The starting design was a 93-residue minibinder that lay with helices 1 and 4 against a PIN domain-containing protein from Oscillatoriophycideae. Every structure and outcome here was computed, and none was measured in an assay.

Target sequence: MIIVDTGFWVALFNNKDQYHLIAQQTLAQYSSQPLITTWCVLTESCHLLLQRSPNLYTGVEKQIKLMNVFERHPQKFLLFHLENTHLERIQDLMKQYQSLPMDLADASLVILAEELGNGLILSIDNRDFNTYRWKNKKPFINLFSNF

Starting binder sequence: SEKKMEEIMRDLARSVVQKIAQFRLAQGQFDGLDDAKTAEMEEILLKITQESGGEEAKIRAKIVEHGLPVNDEEVEIVVRDIVAFYEQQEILN

This is the structural model for those sequences.
């Protein structure tokens, strides 16, 4: 099971993204593995797909296409929701990483890694996920590289 | 475009060859990592991927037809990954 961040979803679903082809090629290597993300990341991904599209109609279509993979294929494309009991840990993470800073979407992915016991991630931005640790000490393993 | 899809399928083929090589090393088999042999297997796997359309029975038939040098356990790695690739492409498109 592989965690996916906002930048990777945007690269996959925006064919004008500079990483679009590389994201598709990377995903081809992991096609037998389920992908998982958070509602925080999905919200941010939809916002960016809408914002970066040349017109409203195109942006709406890209958002709907992204949501459809989770709706129609829930065993391969999974959504994790945060509980109220995660908020204390999220606040601690945001204080720990305040110099980056850590946003809610990134914090939600650290929570997800802790709940899974797994740090496999697809992320365009290596710098942040090379810095973050889950369970305070465990590194993320970013499967996306500049191939 | 068709050239973009071919490039994506080549990355799938490289990944499958790497998995076969790792499987052979785990089984105590030496020297499955020759560059010429790897390139040959990648080209055969690309053809199997393109011609099968992700149908399991066609993948198995094409493995035999093109003479992919794999054992029975390695056939299952090939079938699994090509089927999963086409399923994922259908979902994302």
């Amino acid at each position: 099971m592989i965690i996916v961040d906002t930048g990777f979803w945007v690269a996959l679903f925006n064919n004008k993204d500079q990483y679009h082809l590389i994201a598709q090629q990377t995903l081809a290597q992991y096609s037998s593995q389920p992908l998982i993300t958070t509602w925080c990341v999905l919200t941010e991904s939809c916002h960016l797909l809408l914002q970066r599209s040349p017109n409203l109609y195109t942006g709406v279509e890209k958002q709907i296409k992204l949501m459809n993979v989770f709706e129609r294929h829930p065993q391969k494309f999974l959504l994790f929701h945060l509980e109220n009991t995660h908020l204390e840990r999220i606040q601690d993470l945001m204080k720990q990483y305040q110099s980056l800073p850590m946003d809610l979407a990134d914090a939600s992915l650290v929570i997800l890694a802790e709940e899974l016991g797994n740090g496999l991630i697809l992320s365009i931005d290596n710098r942040d996920f090379n810095t973050y640790r889950w369970k305070n000490k465990k590194p993320f393993i970013n499967l996306f590289s500049n191939f | 475009s068709e050239k973009k899809m071919e490039e994506i399928m080549r990355d799938l083929a490289r990944s499958v060859v790497q998995k076969i090589a790792q499987f052979r090393l785990a089984q105590g088999q030496f020297d499955g990592l020759d560059d010429a042999k790897t390139a040959e297997m990648e080209e055969i796997l690309l053809k199997i991927t393109q011609e099968s359309g992700g149908e399991e029975a066609k993948i198995r038939a094409k493995i035999v037809e093109h003479g992919l040098p794999v054992n029975d356990e390695e056939v299952e790695i090939v079938v699994r990954d090509i089927v999963a690739f086409y399923e994922q492409q259908e979902i994302l498109n």

On helix 1, binder residues K4, I8, D11 and S15 lined the target's L21, Q24, Q25 and Q29. On helix 4, binder A84, F85 and Q88 met the target around L27, A28, S31 and S32, while binder I91 and L92 rested on a largely hydrophobic target patch that included F13, V69, H73 and F77.

The first candidate changed the binder's E to R at position 7 and L to N at position 12. In helix 1, E7 had grazed target L21 and Q25, and L12 target A28. Against the running best, still the starting design, the pair was predicted to lose on binding. It could not be placed reliably on the target, so no contacts explained the loss.

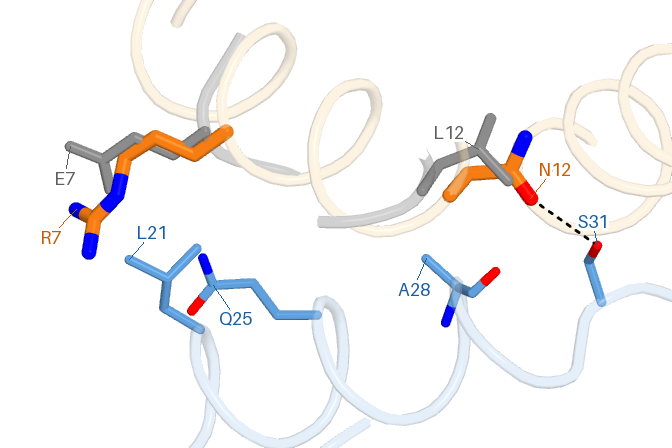
E to R at position 7 and L to N at position 12, with old side chains gray, new ones orange, and target L21, Q25, A28 and S31 blue. The close-ups each come from a single predicted structure, whose polar contacts are dashed; a bond that most other predictions lack is treated as absent in the text.

In helix 4, A to M at position 84 was paired with L to V at position 92. The alanine had rested on target S31 and S32; the leucine had packed against target F13 and F77, with a backbone hydrogen bond to K65. The computed outcome was strongly negative for binding, and no dependable pose emerged. Methionine may have crowded the serines, or valine fallen short of the aromatic rings.

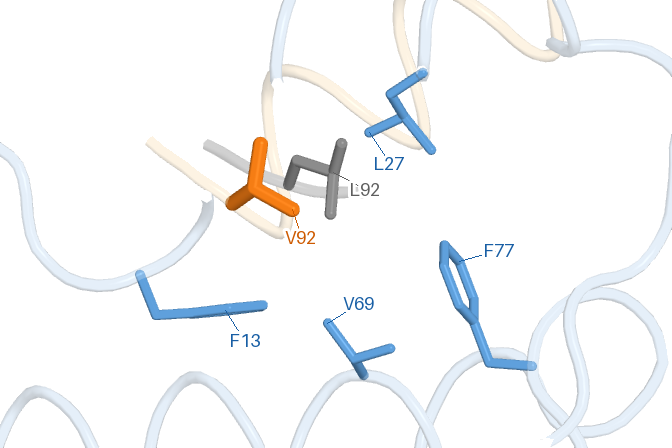
L to V at position 92, near target F13, L27, V69 and F77.

I to V at position 91 shortened a side chain that had touched target V69, H73, K76 and F77. The prediction was highly unfavorable for binding. The binder's placement became uncertain after the removal of a single carbon, suggesting that this patch needed to be filled closely.

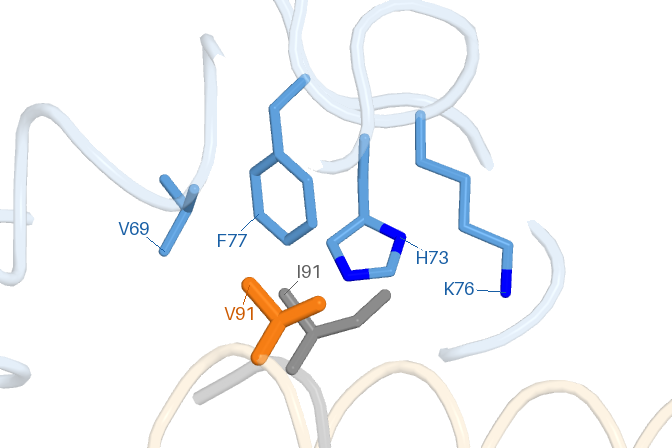
I to V at position 91, among target V69, H73, K76 and F77.

Next came D to G at position 11 and S to G at position 15. The aspartate had packed against and hydrogen-bonded to target Q25, and the serine had met target Q29. This candidate was classed as strongly affinity-enhancing in prediction and became the running best. The glycines only skimmed the target, but binder E7 now engaged target L21 and Q25, and binder R14 reached target Q29. Glycine usually costs helix stability, yet removing these side chains may have let helix 1 seat better.

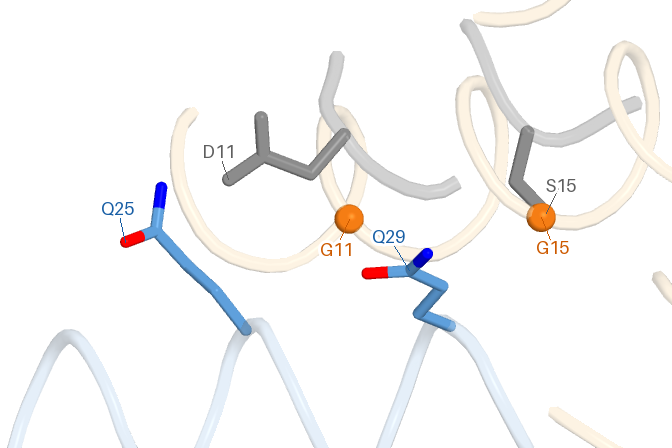
D to G at position 11 and S to G at position 15, facing target Q25 and Q29.

G to S at position 11 was then combined with F to I at position 85. The glycine had brushed target Q25, A28 and Q29, and the phenylalanine had covered A28. With both present, predicted binding appeared greatly diminished. The serine hydrogen-bonded to target Q25 and Q29 and the isoleucine touched target A28 and S31, but binder E7 and R14 lost their recent contacts. A side chain at 11 may have displaced the helix, though losing the ring at 85 could also have mattered.

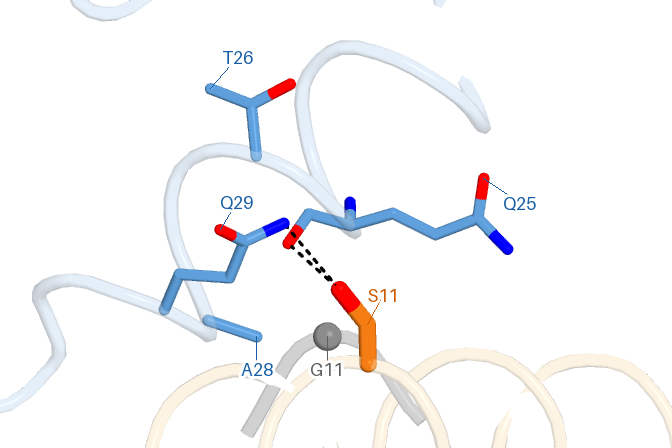
G to S at position 11, beside target Q25, A28 and Q29.

Another candidate carried F to Y at position 85, over target A28, and Q to R at position 88, where glutamine had touched target L27 and S31 and hydrogen-bonded to the L27 backbone. Modelled binding afterward was tentatively unchanged, and neither mutation was kept. Both new residues preserved the packing, and arginine bonded to the target backbone at Y30, S31 and Q33. One long hydrogen-bond donor apparently stood in for another.

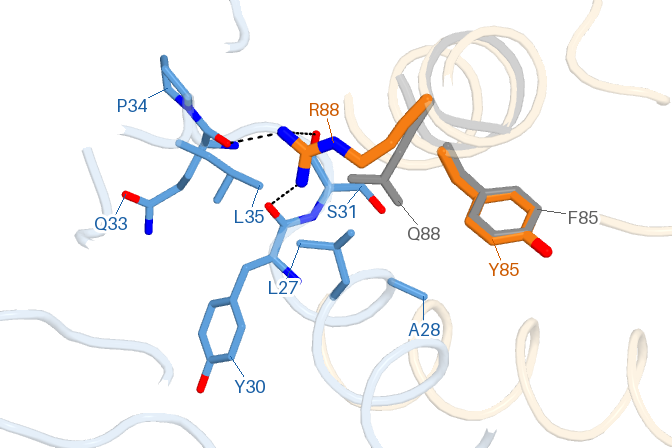
F to Y at position 85 and Q to R at position 88, with target L27, A28, Y30, S31 and Q33.

Q to H at position 88 and I to N at position 91 replaced that same glutamine and the isoleucine lying on target V69, H73 and F77. Against the running best, the pair was expected to lose heavily on binding. No trustworthy pose resulted. A small polar residue probably suited the hydrophobic patch poorly, although histidine may have shared the blame.

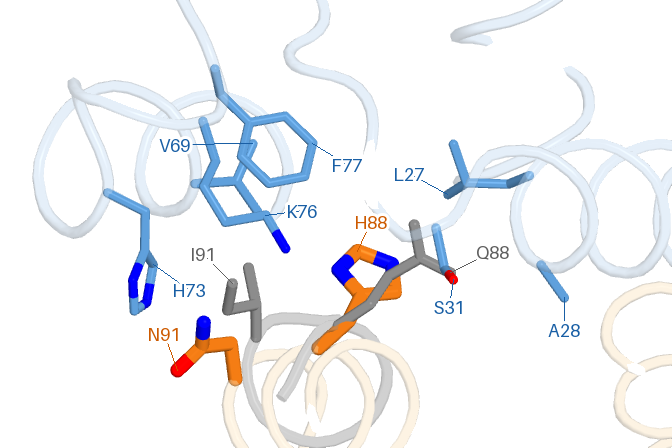
Q to H at position 88 and I to N at position 91, laid onto the earlier design's pose near target L27, S31, V69, H73 and F77.

E to L at position 7 altered a residue that lay against target L21 and made a backbone hydrogen bond to Q25. The computed outcome was positive for binding, making this the running best. Leucine kept both contacts, while binder K4 gained target L21 and Q24 and binder R14 gained target F147. A nonpolar side chain was plausibly a better neighbor for the target's leucine than a carboxylate.

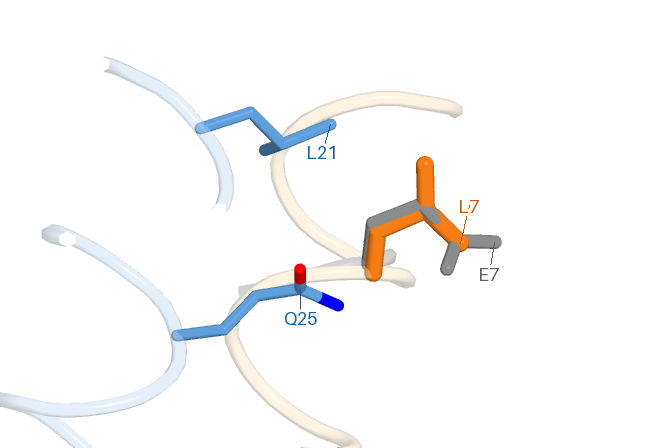
E to L at position 7, against target L21 and Q25.

R to K at position 14 came with A to S at position 26. The arginine had leaned on target Q29 and F147, whereas the alanine, further along helix 1, had no lasting target contact. No clear effect on binding was predicted, so the running best stood. Lysine retained both partners and serine stayed off the interface.

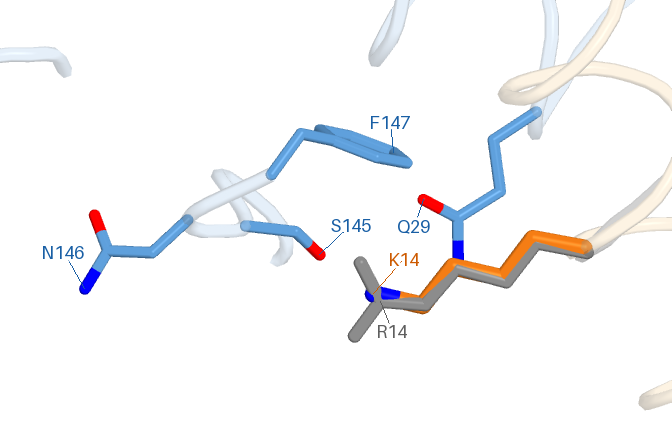
R to K at position 14, near target Q29 and F147.

R to K at position 14 was also tried alone, at the same site on target Q29 and F147. It was classed as affinity-neutral in prediction and set aside. Lysine added a hydrogen bond to target S145, but the packing that either long side chain supplied seemed to be enough.

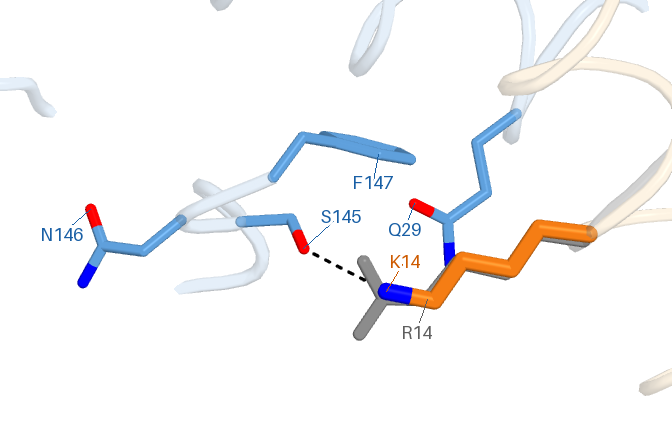
R to K at position 14, with target Q29, S145, N146 and F147.

L to N at position 12 returned by itself, now that the leucine sat against target A28. In its presence, modelled binding appeared unaffected, and leucine was retained. Asparagine hydrogen-bonded to target S31 and the A28 backbone, while binder K4 and Q88 each lost a hydrogen bond, so gains and losses may have cancelled.

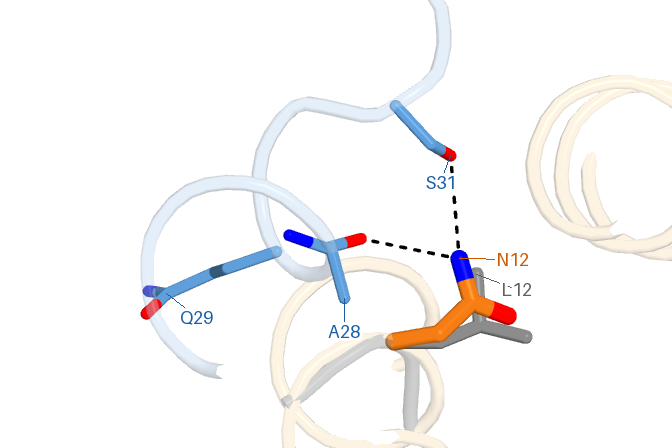
L to N at position 12, beside target A28, Q29 and S31.

D to N at position 81 and Q to F at position 88 changed two helix 4 residues that had hydrogen-bonded to the target, the aspartate at S31 and S32 and the glutamine at L27. Predicted binding afterward was tentatively reduced. Asparagine kept only the S32 bond, and phenylalanine lay against target S31 and F77. The ring could not donate a hydrogen bond to the target backbone, a possible cost that was not separated from the change at 81.

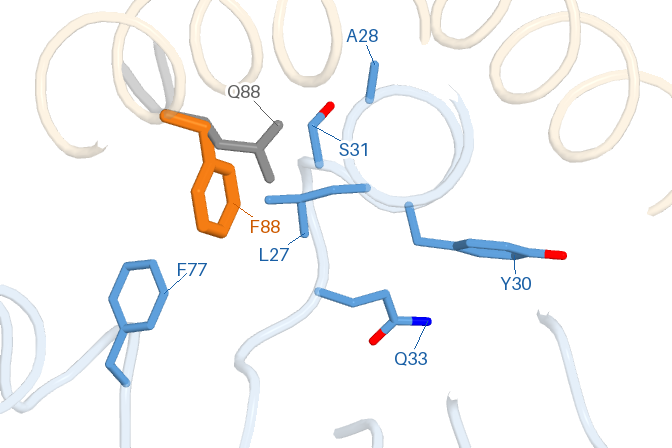
Q to F at position 88, near target L27, S31 and F77.

L to R at position 7 and Q to H at position 88 replaced the leucine on target L21 and the glutamine on target L27 and S31. Against the running best, this candidate was predicted to lose on binding. Arginine preserved the leucine's contacts, while histidine left target L27 and bonded to the S31 backbone. Either charge beside target L21 or histidine's different shape could have been responsible.

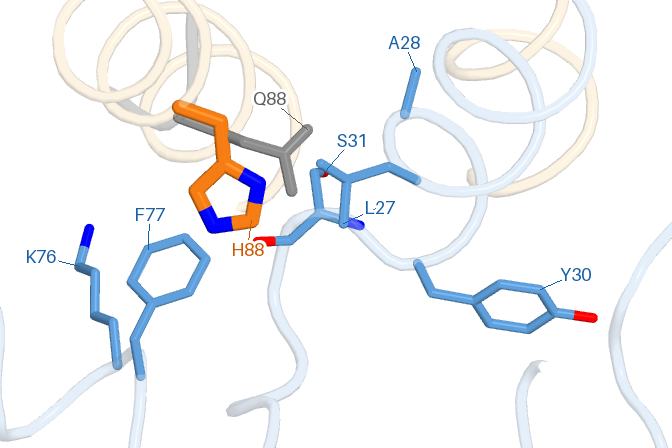
Q to H at position 88, near target L27, Y30 and S31.

K to N at position 19 shortened a helix 1 residue that had hydrogen-bonded to target S32. The computed outcome was flat for binding, leaving the running best in place. Asparagine hardly reached S32, and binder Q88 picked up target K76. The lysine's bond was perhaps dispensable, or was compensated.

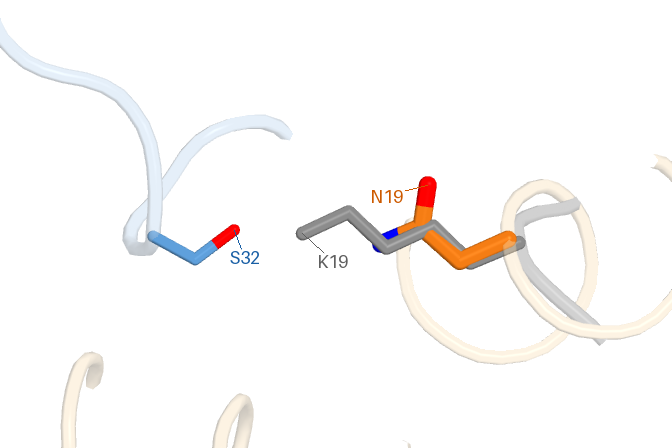
K to N at position 19, opposite target S32.

L to Y at position 7 and I to E at position 8 exchanged side chains that had rested on target L21 and Q24, respectively. The pair was modelled as very unfavorable for binding. Tyrosine added contacts with target Q25 and glutamate stayed on Q24, but binder L12, R14 and D81 each lost a contact. The bulky ring or the new charge may have shifted the binder.

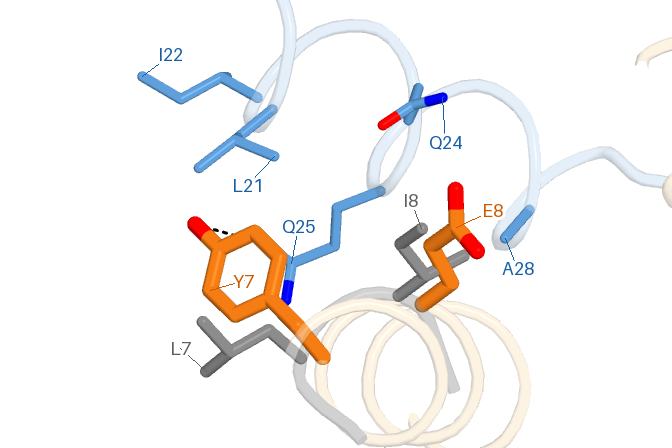
L to Y at position 7 and I to E at position 8, with target L21, Q24 and Q25.

K to N at position 19 was then joined by F to D at position 30. The lysine had bonded to target S32; the phenylalanine, in a binder loop, had no persistent target contact. The candidate was classed as affinity-enhancing in prediction and became the running best. Asparagine only grazed S32, aspartate stayed off the interface, and binder R80 settled against target S32. Because the mutation at 19 had been neutral alone, the gain pointed to position 30 or the combination, though the contacts offered little explanation.

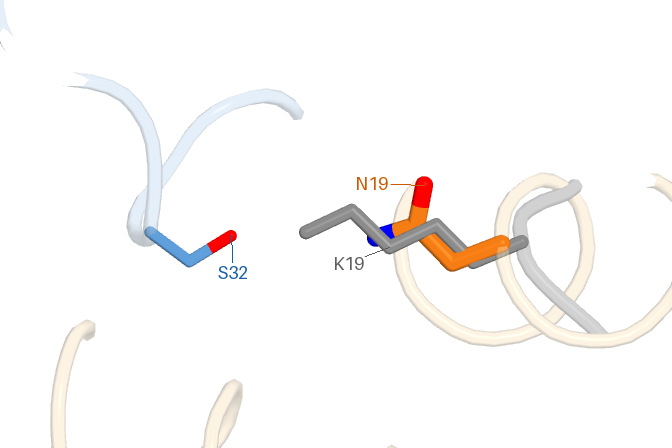
K to N at position 19, with target S32.

A to S at position 84 added a hydroxyl where alanine had met target S31 and S32. With it, predicted binding appeared unaffected, and alanine stayed. Serine held the same contacts, presumably being small enough for the same space.

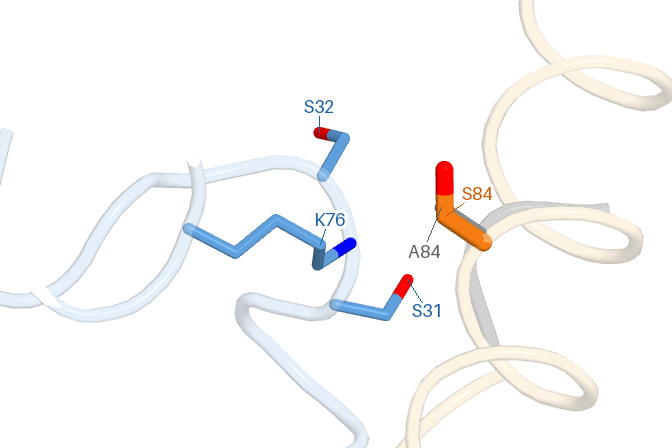
A to S at position 84, beside target S31, S32 and K76.

L to V at position 7 trimmed the side chain resting on target L21. Computed binding afterward was tentatively unchanged, and the mutation was not carried forward. Valine touched target L21 and Q25 and kept the backbone hydrogen bond, suggesting that either aliphatic residue could serve.

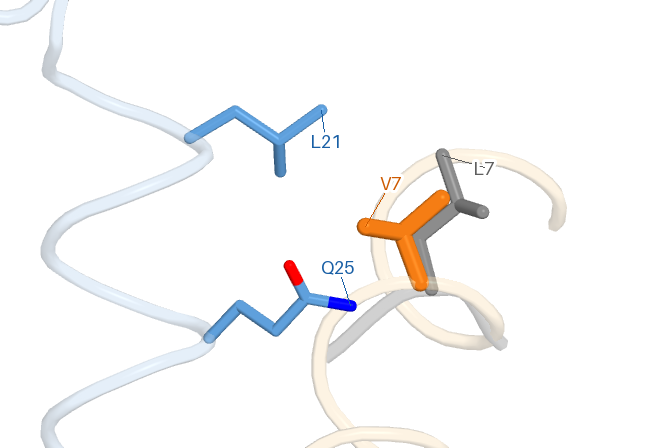
L to V at position 7, against target L21 and Q25.

K to D at position 4 was paired with G to I at position 15. The lysine had touched target L21 and hydrogen-bonded to Q24, and the glycine had skimmed target Q29. Against the running best, the pair was expected to lose badly on binding. Aspartate lost the Q24 bond, isoleucine pressed on Q29, and binder L12 and R14 lost their packing. Bulk at 15 may have wedged helix 1 away, although the charge reversal could have contributed.

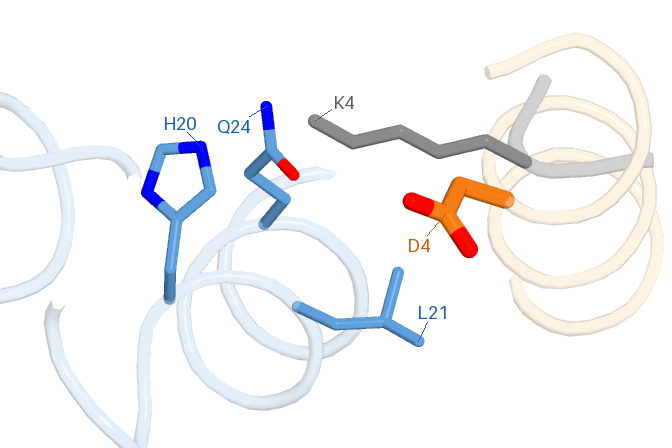
K to D at position 4, near target H20, L21 and Q24.

The best design overall carried E to L at position 7, D to G at position 11, S to G at position 15, K to N at position 19 and F to D at position 30. Its interface was modelled with confidence, and it was predicted to bind far better than the start.

Final binder sequence: SEKKMELIMRGLARGVVQNIAQFRLAQGQDDGLDDAKTAEMEEILLKITQESGGEEAKIRAKIVEHGLPVNDEEVEIVVRDIVAFYEQQEILN

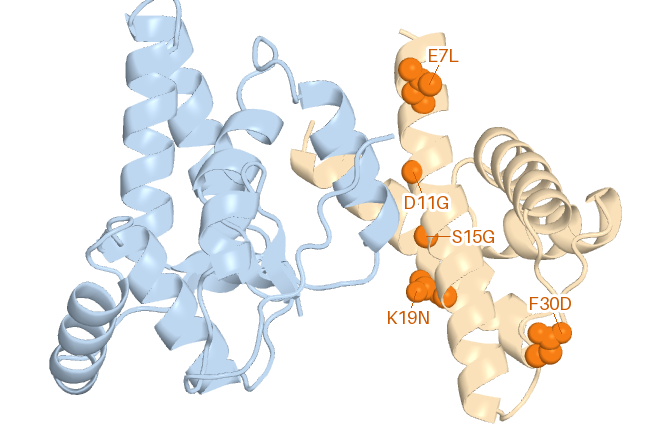
The final complex, with the target pale blue, the binder pale orange and side chains that differ from the start as orange spheres.

Along binder helix 1, the predictions favored glycines at 11 and 15, introduced together opposite target Q25 and Q29, and leucine or valine at 7 against target L21. Arginine or lysine served at 14, on target Q29 and F147. Away from the interface, aspartate at 30 was favored in company with asparagine at 19.

Along helix 4, they favored isoleucine at 91 on target V69, H73 and F77, with leucine at 92 on target F13. Position 84 took a small residue, alanine or serine, over target S31 and S32. The better candidates had an aromatic ring at 85 over target A28, and glutamine or arginine at 88 to hydrogen-bond with the target backbone.

The clearest thing to avoid was shortening binder I91. Evidence from paired mutations also argued against side chains at 11 or 15, acidic residues at 4 or 8, arginine or tyrosine at 7, bulk at 84, rings at 88 and valine at 92. Extra hydrogen bonds alone were a poor guide to predicted binding, which seemed to depend more on keeping both helices closely seated.